# Substitutions in a minibinder against a Trm112p-like protein

The target is a Trm112p-like protein from Planctomycetota, or possibly one domain of it.

Target sequence: MLDEKLLRLVQCPISGQTLQISPAALIVALNEKIAQGLVRDASDQLVESALDQGLTTADGARLYPVRGGIPTLIADAAIELERQEVG

Starting binder sequence: SVKEELIKAIEKKFKKHPKRMRKMKKKVKKLSDKIMHVLLNAVQRNDDIEKAEELVDLLIENARKQNQ

The predicted pose of the binder on its target:
């Protein structure tokens, strides 16, 4: 489980925005699309594994995957939520 | 590699703190490659070395809890 203290220590690698834990409903919806092979990251690579959690930018535009309590905080791994039509 | 970039970033950030630099380099070398991007983010984007140290310790503790 991601420790909430981490949120004040990291920032969006693209914009420098604060990050928040993504709503559970968003993760459920995103994982359904991931299982169907419908989700690509910002580098246009297919997301092949389900997320345990996500970190969402304050503006709601981007999500960074969290798996095993470890966020992938790289620009190329960002999931642009508007393109995924999940939130 | 990301690990090499992280080591260089630590050396630059901790230049005036050689004992803390050595400790940090030891800690990050023991961590999995998967968390190197999180550490690189923290070291490069925080001006305060104490925050980078705090994050490294937090990630080490979280990795131990994750069935490791």
């Amino acid at each position: 489980m991601l420790d909430e203290k981490l949120l004040r220590l990291v920032q969006c690698p693209i914009s420098g925005q604060t990050l928040q834990i993504s709503p559970a409903a968003l993760i459920v919806a995103l994982n359904e699309k991931i299982a169907q092979g419908l989700v690509r990251d910002a580098s246009d690579q297919l997301v092949e594994s389900a997320l345990d959690q996500g970190l969402t930018t304050a503006d709601g535009a981007r999500l960074y995957p969290v798996r095993g309590g470890i966020p992938t905080l790289i620009a190329d791994a960002a999931i642009e939520l508007e393109r995924q039509e999940v939130g | 590699s990301v690990k090499e970039e992280l080591i260089k970033a630590i050396e630059k950030k901790f230049k005036k703190h050689p004992k803390r630099m050595r400790k940090m380099k030891k800690k990050v070398k023991k961590l999995s490659d998967k968390i190197m991007h999180v550490l690189l983010n923290a070291v490069q984007r925080n001006d305060d070395i104490e925050k980078a140290e705090e994050l490294v310790d937090l990630l080490i503790e979280n990795a131990r809890k994750q069935n490791q």

Every structure and every effect on binding described here comes from computation, not from experiment.

## 1. Leucine 58 to tyrosine

Changing binder leucine 58 to tyrosine leaves predicted affinity about level, so the starting design remains the running best. Leu58, on helix 4, rests against the target's Asp3, Lys5 and Leu6. Tyrosine brings a larger ring and a polar hydroxyl, but the mutant cannot be placed reliably enough to show what they touch.

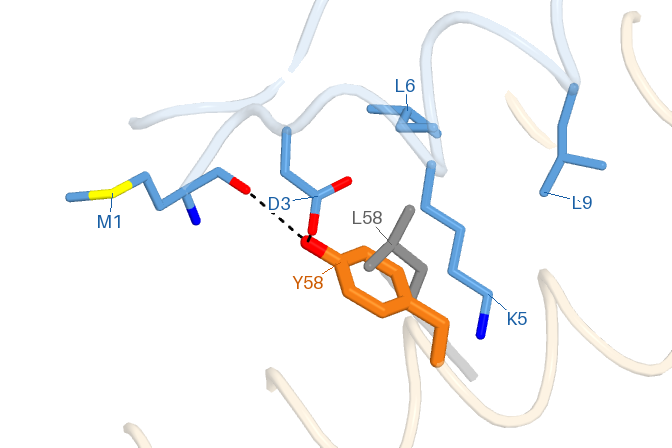
Leucine 58 to tyrosine, with the old side chain gray, the new one orange, and target residues including Asp3, Lys5 and Leu6 blue. The close-ups each come from a single predicted structure, whose polar contacts are dashed; a bond that most other predictions lack is treated as absent in the text.

## 2. Arginine 45 to phenylalanine, glutamine 66 to threonine

This double mutant scores about the same as the running best and is set aside. Binder Arg45, on helix 3, lies against target Pro13, while binder Gln66, on helix 4, meets target Gly68. The mutant's binding geometry is uncertain, leaving the tie unexplained.

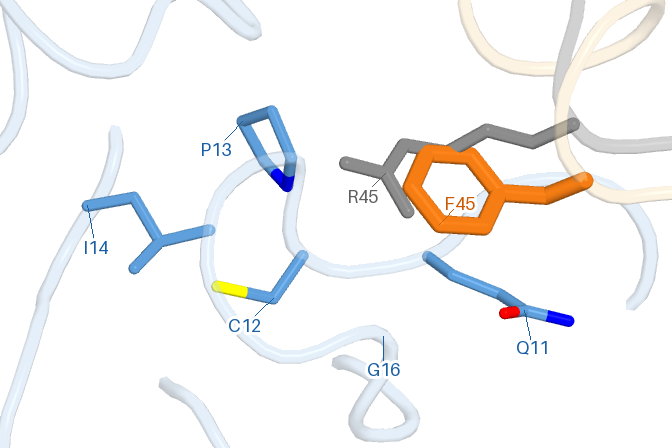
Arginine 45 to phenylalanine beside target Gln11, Cys12 and Pro13.

## 3. Valine 38 to isoleucine

The modelled interaction is essentially unchanged by valine 38 to isoleucine, and valine stays. Both branched, nonpolar side chains reach from helix 3 to target Pro71, so there appears to be room for an extra carbon. Binder Arg45 gains a hydrogen bond to the backbone of target Cys12, without evident benefit.

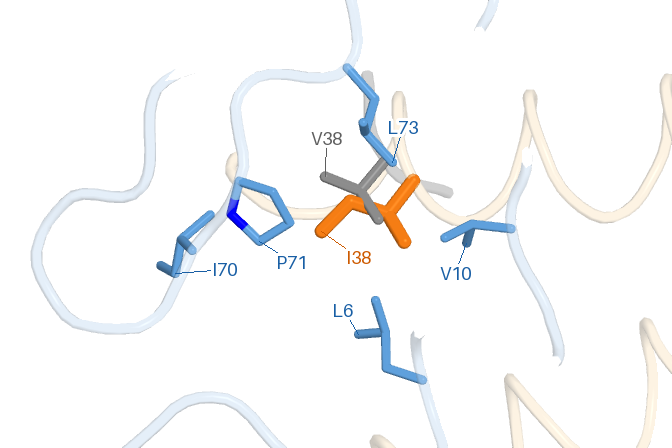
Valine 38 to isoleucine near target Ile70, Pro71 and Leu73.

## 4. Asparagine 41 to aspartate, leucine 55 to alanine

Predicted affinity falls with this pair, and neither substitution is kept. Binder Asn41, on helix 3, hydrogen-bonds to the backbone of target Gln11, and binder Leu55, on helix 4, nestles among target Leu6, Leu9 and Val10. Aspartate lacks the amide's hydrogen-bond donor, and alanine covers less hydrophobic surface. Either loss could matter, but the mutant has no dependable placement.

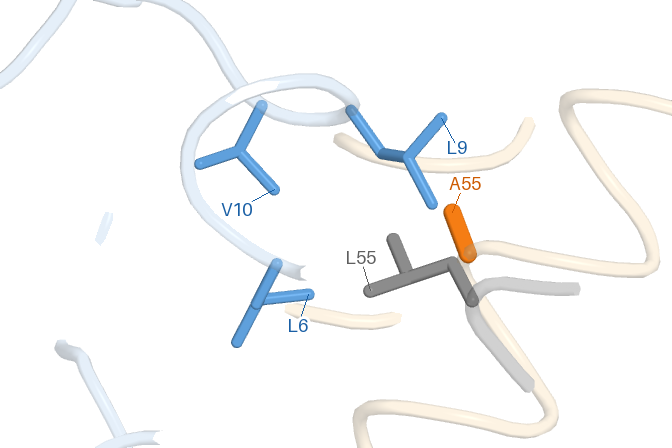
Leucine 55 to alanine facing target Leu6, Leu9 and Val10.

## 5. Histidine 37 to phenylalanine

Histidine 37 to phenylalanine makes no appreciable difference in silico and is not retained. Either ring lies against target Ile74 from helix 3, which suggests that this contact does not depend on histidine's nitrogens.

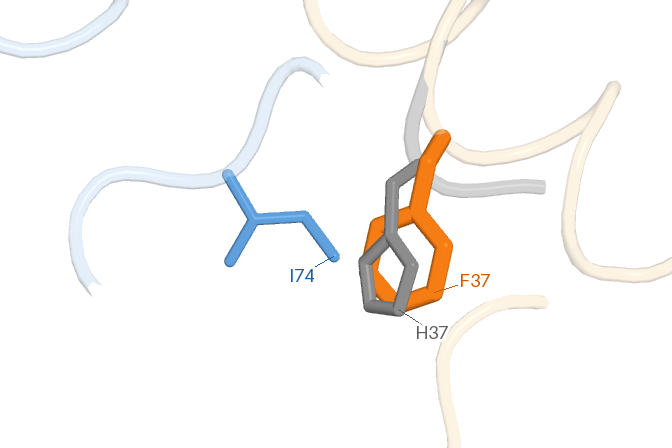
Histidine 37 to phenylalanine next to target Ile74.

## 6. Valine 43 to leucine, glutamine 66 to glutamate

Together these substitutions are predicted to strengthen binding, and the mutant becomes the running best. Position 43, on helix 3, has no consistent target contact before or after, and glutamate meets target Gly68 as glutamine did.

Elsewhere, binder Lys34 and Val38 gain contacts with target Ile70 and Leu73, respectively, while binder Arg45 and Glu54 lose theirs with target Pro13 and Leu9. The helices may settle a little differently, but neither substitution can be credited alone.

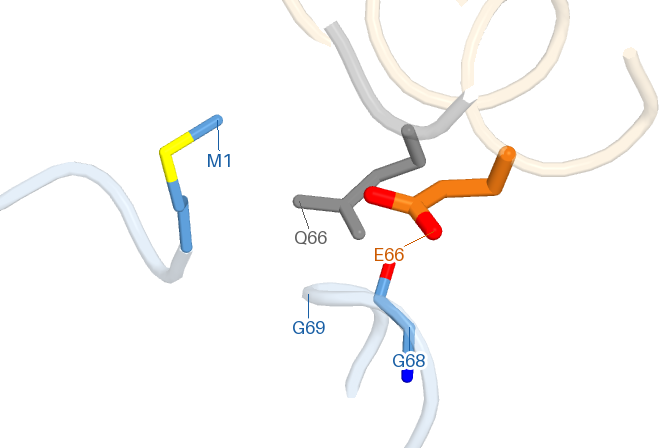
Glutamine 66 to glutamate near target Met1, Gly68 and Gly69.

## 7. Leucine 55 to methionine, glutamate 66 to phenylalanine

This mutant underperforms the running best in silico and is dropped. Binder Leu55 contacts target Leu9, and binder Glu66 contacts target Gly68. Flexible methionine may fit less snugly, or phenylalanine may suit the loop's polar backbone poorly. With the mutant's placement in doubt, both ideas remain conjecture.

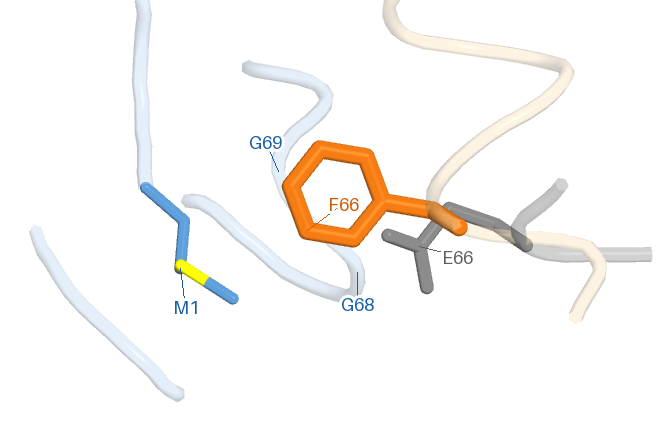
Glutamate 66 to phenylalanine near target Met1, Gly68 and Gly69.

## 8. Asparagine 62 to tryptophan

The modelled interaction gets weaker with asparagine 62 to tryptophan, so asparagine stays. This helix 4 residue only grazes target Ile70. A bulky indole may not fit beside that loop, although the predicted complex is too uncertain to establish a clash.

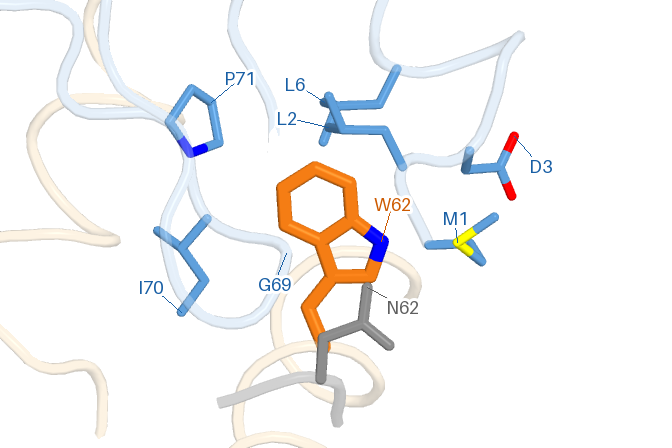
Asparagine 62 to tryptophan with target residues including Leu6, Gly69 and Ile70.

## 9. Alanine 42 to tryptophan, glutamine 44 to asparagine, leucine 59 to valine

Predicted affinity falls sharply, and all three substitutions are discarded. On the binder's helix 3, Ala42 touches target Leu9 and Gln44 just brushes target Gln11. On helix 4, Leu59 meets target Leu6. Tryptophan may crowd the interface, or the shorter replacements may lose their reach, but no reliable bound structure or single mutant separates these possibilities.

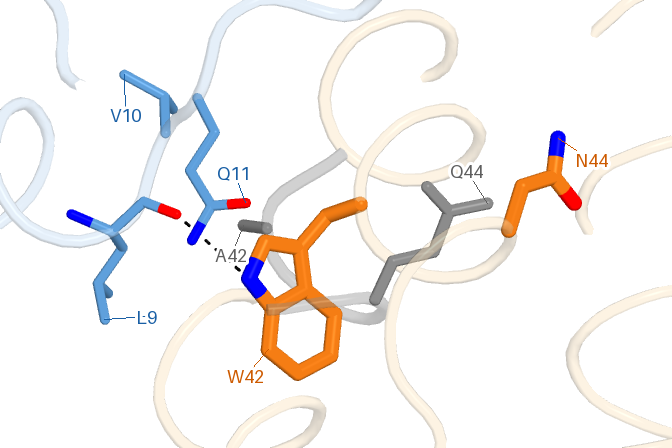
Alanine 42 to tryptophan and glutamine 44 to asparagine beside target Leu9, Val10 and Gln11.

## 10. Lysine 34 to isoleucine, asparagine 41 to isoleucine

This pair scores far below the running best and is not kept. Binder Lys34, on helix 3, lies along target Ile70 and Thr72. Binder Asn41 fits among target Val10, Gln11 and Leu73 and hydrogen-bonds to the Gln11 backbone. An isoleucine side chain cannot make that bond, which is a plausible cause, though the mutant's geometry is unresolved and position 34 may contribute.

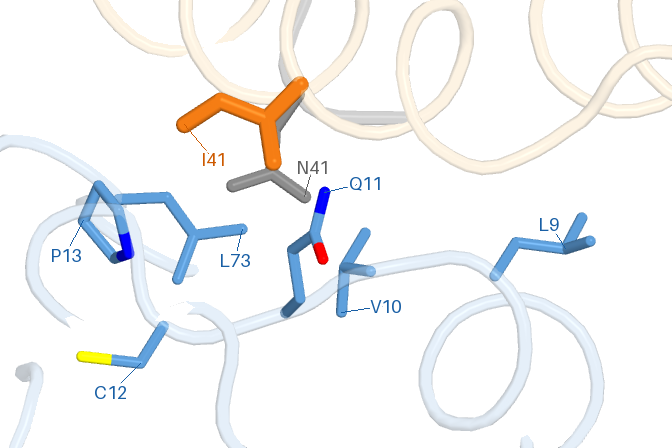
Asparagine 41 to isoleucine, laid onto the earlier design's pose, near target Val10, Gln11 and Leu73.

## 11. Alanine 42 to phenylalanine

With alanine 42 to phenylalanine, predicted affinity rises, giving a new running best. Both residues contact target Leu9, but the ring probably covers more of that hydrophobic side chain. Hydrogen bonds also appear from binder Arg45 to the target backbone at Cys12 and Pro13, and from binder Glu66 to the backbone of target Met1.

Mutant 9 also placed an aromatic residue here. A loss in a combined mutant is thus no reason to rule out a whole class of side chain.

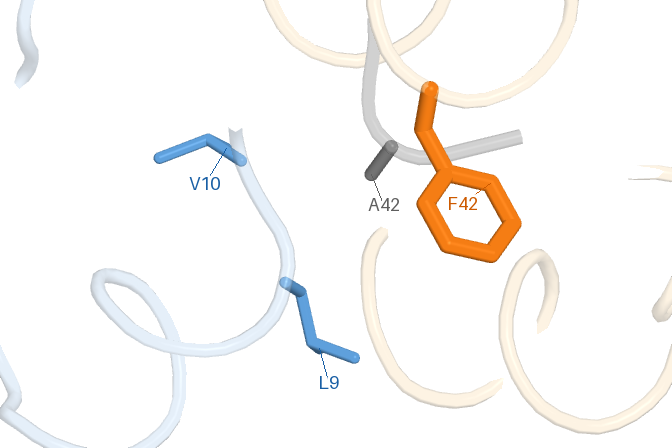
Alanine 42 to phenylalanine beside target Leu9 and Val10.

## 12. Phenylalanine 42 to tyrosine, leucine 55 to valine, glutamate 66 to methionine

These substitutions are predicted to weaken binding greatly, and none is carried forward. Binder Phe42 and Leu55 both lean on target Leu9, while binder Glu66 touches target Gly68 and Gly69 and bonds to the Met1 backbone. The new contacts cannot be assigned with confidence. A buried hydroxyl, a shortened hydrophobic side chain or a lost hydrogen bond could each be costly.

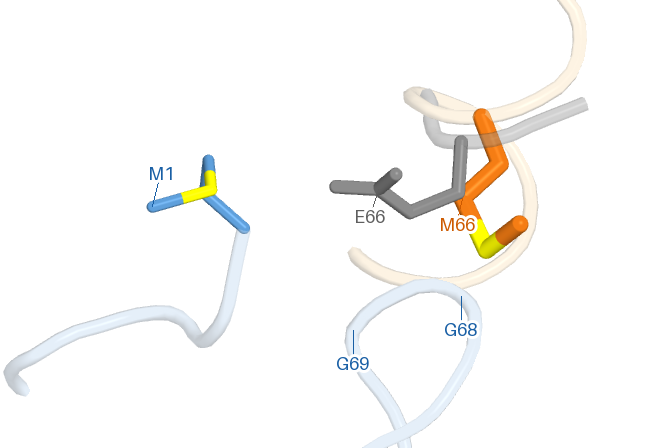
Glutamate 66 to methionine near target Met1, Gly68 and Gly69.

## 13. Isoleucine 35 to histidine

The mutant carrying isoleucine 35 to histidine outperforms the running best in silico and replaces it. Both side chains meet target Ile70 from helix 3, so the local contact does not explain the gain.

Binder Asn41, Arg45 and Leu58 pick up contacts with target Leu73, Gly16 and Leu6, respectively. Binder Lys34 and Leu59 lose touch with target Pro71 and Leu6, and binder Glu66 loses its bond to target Met1. The benefit may come from this wider readjustment.

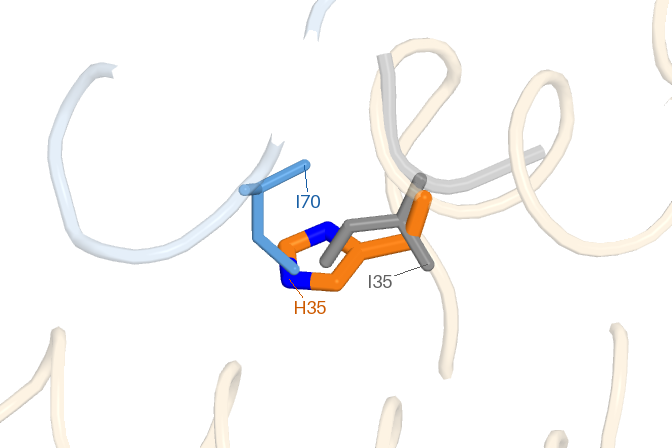
Isoleucine 35 to histidine against target Ile70.

## 14. Lysine 34 to arginine

Predicted affinity holds steady with lysine 34 to arginine, and the running best is unchanged. Both long, positive residues hydrogen-bond to the backbone of target Arg67 and lie against Ile70, consistent with a conservative exchange. Binder Arg45 loses its bond to target Cys12 at no clear net cost.

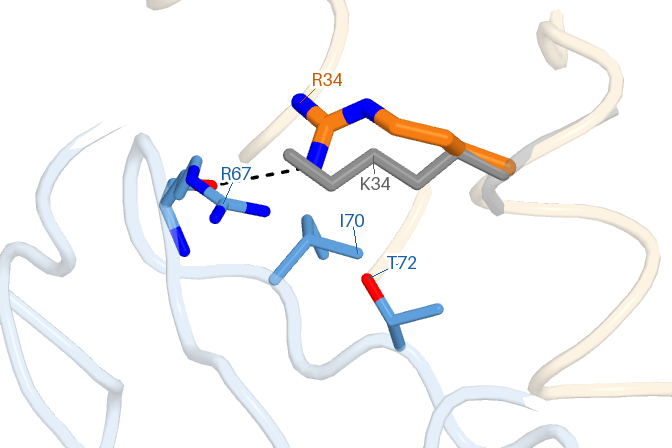
Lysine 34 to arginine near target Arg67, Ile70 and Thr72.

## 15. Lysine 34 to threonine, glutamate 66 to glutamine

The modelled interaction gets stronger, and both substitutions enter the running best. Binder Thr34 keeps the contact with target Ile70 but gives up the bond to Arg67. Binder Gln66, the starting residue restored, hydrogen-bonds to the backbone of target Gly68, which glutamate was only skimming. Its amide can donate to a backbone carbonyl as a carboxylate cannot, which may help, although neither substitution is tested alone.

Binder Val38 also gains contact with target Ile70, while binder Arg45, Glu54 and Asn62 lose their packing with target Pro13, Leu9 and Ile70, respectively.

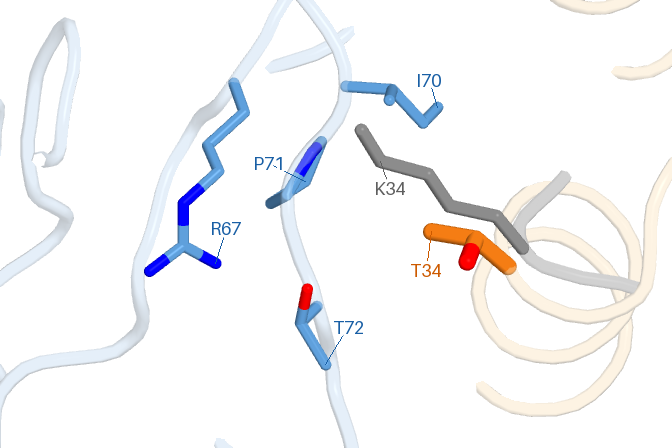
Lysine 34 to threonine near target Arg67, Ile70, Pro71 and Thr72.

## 16. Leucine 31 to phenylalanine, isoleucine 49 to leucine, valine 56 to glycine

This triple mutant scores above the running best and takes its place. Binder position 31 lies in a loop and positions 49 and 56 in helix 4, and none keeps a regular target contact before or after. Binder Glu54 regains target Leu9, binder Asn62 bonds to the backbone of target Gly69, and binder Asn41 loses touch with target Leu73. The effect is presumably indirect, and the contacts do not reveal which substitution causes it.

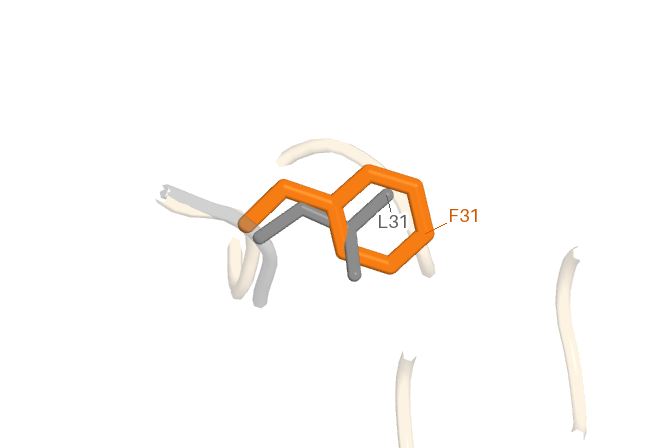
Leucine 31 to phenylalanine, with no target residue close enough to draw.

## 17. Methionine 21 to arginine, lysine 23 to alanine

These substitutions leave predicted binding much as it was and are not adopted. Both lie on the binder's helix 2, where neither old nor new side chains steadily engage the target, which probably accounts for the tie.

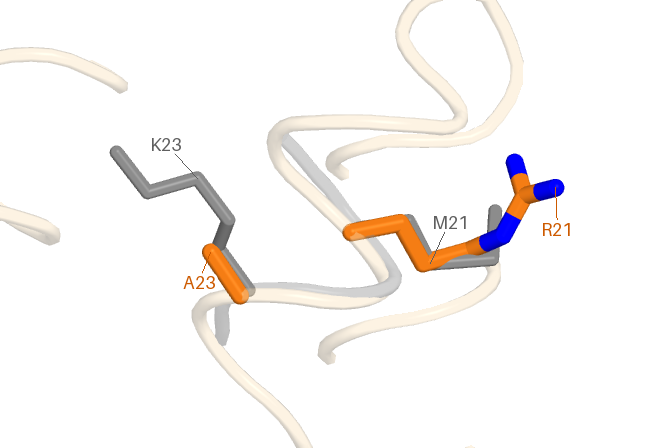
Methionine 21 to arginine and lysine 23 to alanine, with no target residue close enough to draw.

## The final design and what the target favors

Mutant 16 is the overall best, scoring far above the starting design with a confidently predicted interface. It differs from the start by Phe31, Thr34, His35, Phe42, Leu43, Leu49 and Gly56.

Final binder sequence: SVKEELIKAIEKKFKKHPKRMRKMKKKVKKFSDTHMHVLLNFLQRNDDLEKAEELGDLLIENARKQNQ

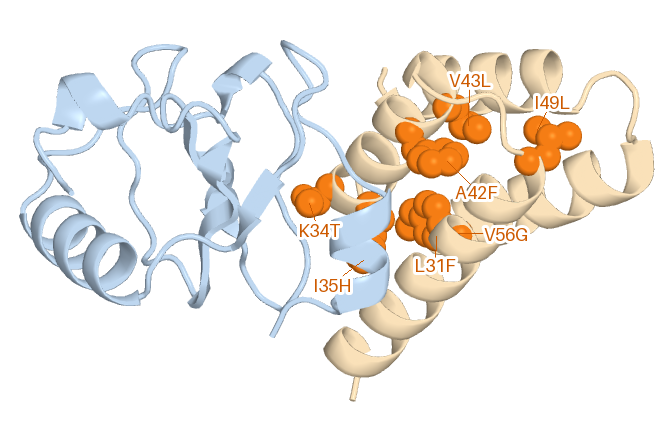
The final complex, with the target pale blue, the binder pale orange, and side chains that differ from the start as orange spheres.

The predictions favor a binder whose helices 3 and 4 cover the target's hydrophobic side chains. Binder Phe42, Lys51, Glu54 and Leu55 surround target Leu9, and binder Leu58 covers target Lys5 and Leu6. Binder Thr34, His35 and Val38 gather around target Ile70, with Val38 extending to Pro71 and Leu73, while binder His37 meets target Ile74. Phenylalanine at 42 and histidine at 35 have the clearest support, since each raises predicted affinity by itself. Position 38 accepts valine or isoleucine, and position 37 histidine or phenylalanine.

Along the target's loops, the predictions favor polar side chains that can bond to backbone. Binder Asn41 pairs with target Gln11, binder Arg45 with target Cys12 and Pro13, binder Asn62 with target Gly68 and Gly69, and binder Gln66 with target Gly68.

The predictions argue directly against tryptophan at 62. More tentatively, because the evidence comes from combined substitutions, they disfavor replacing binder Asn41 or Leu55, placing phenylalanine or methionine at 66, and using tryptophan or tyrosine at 42.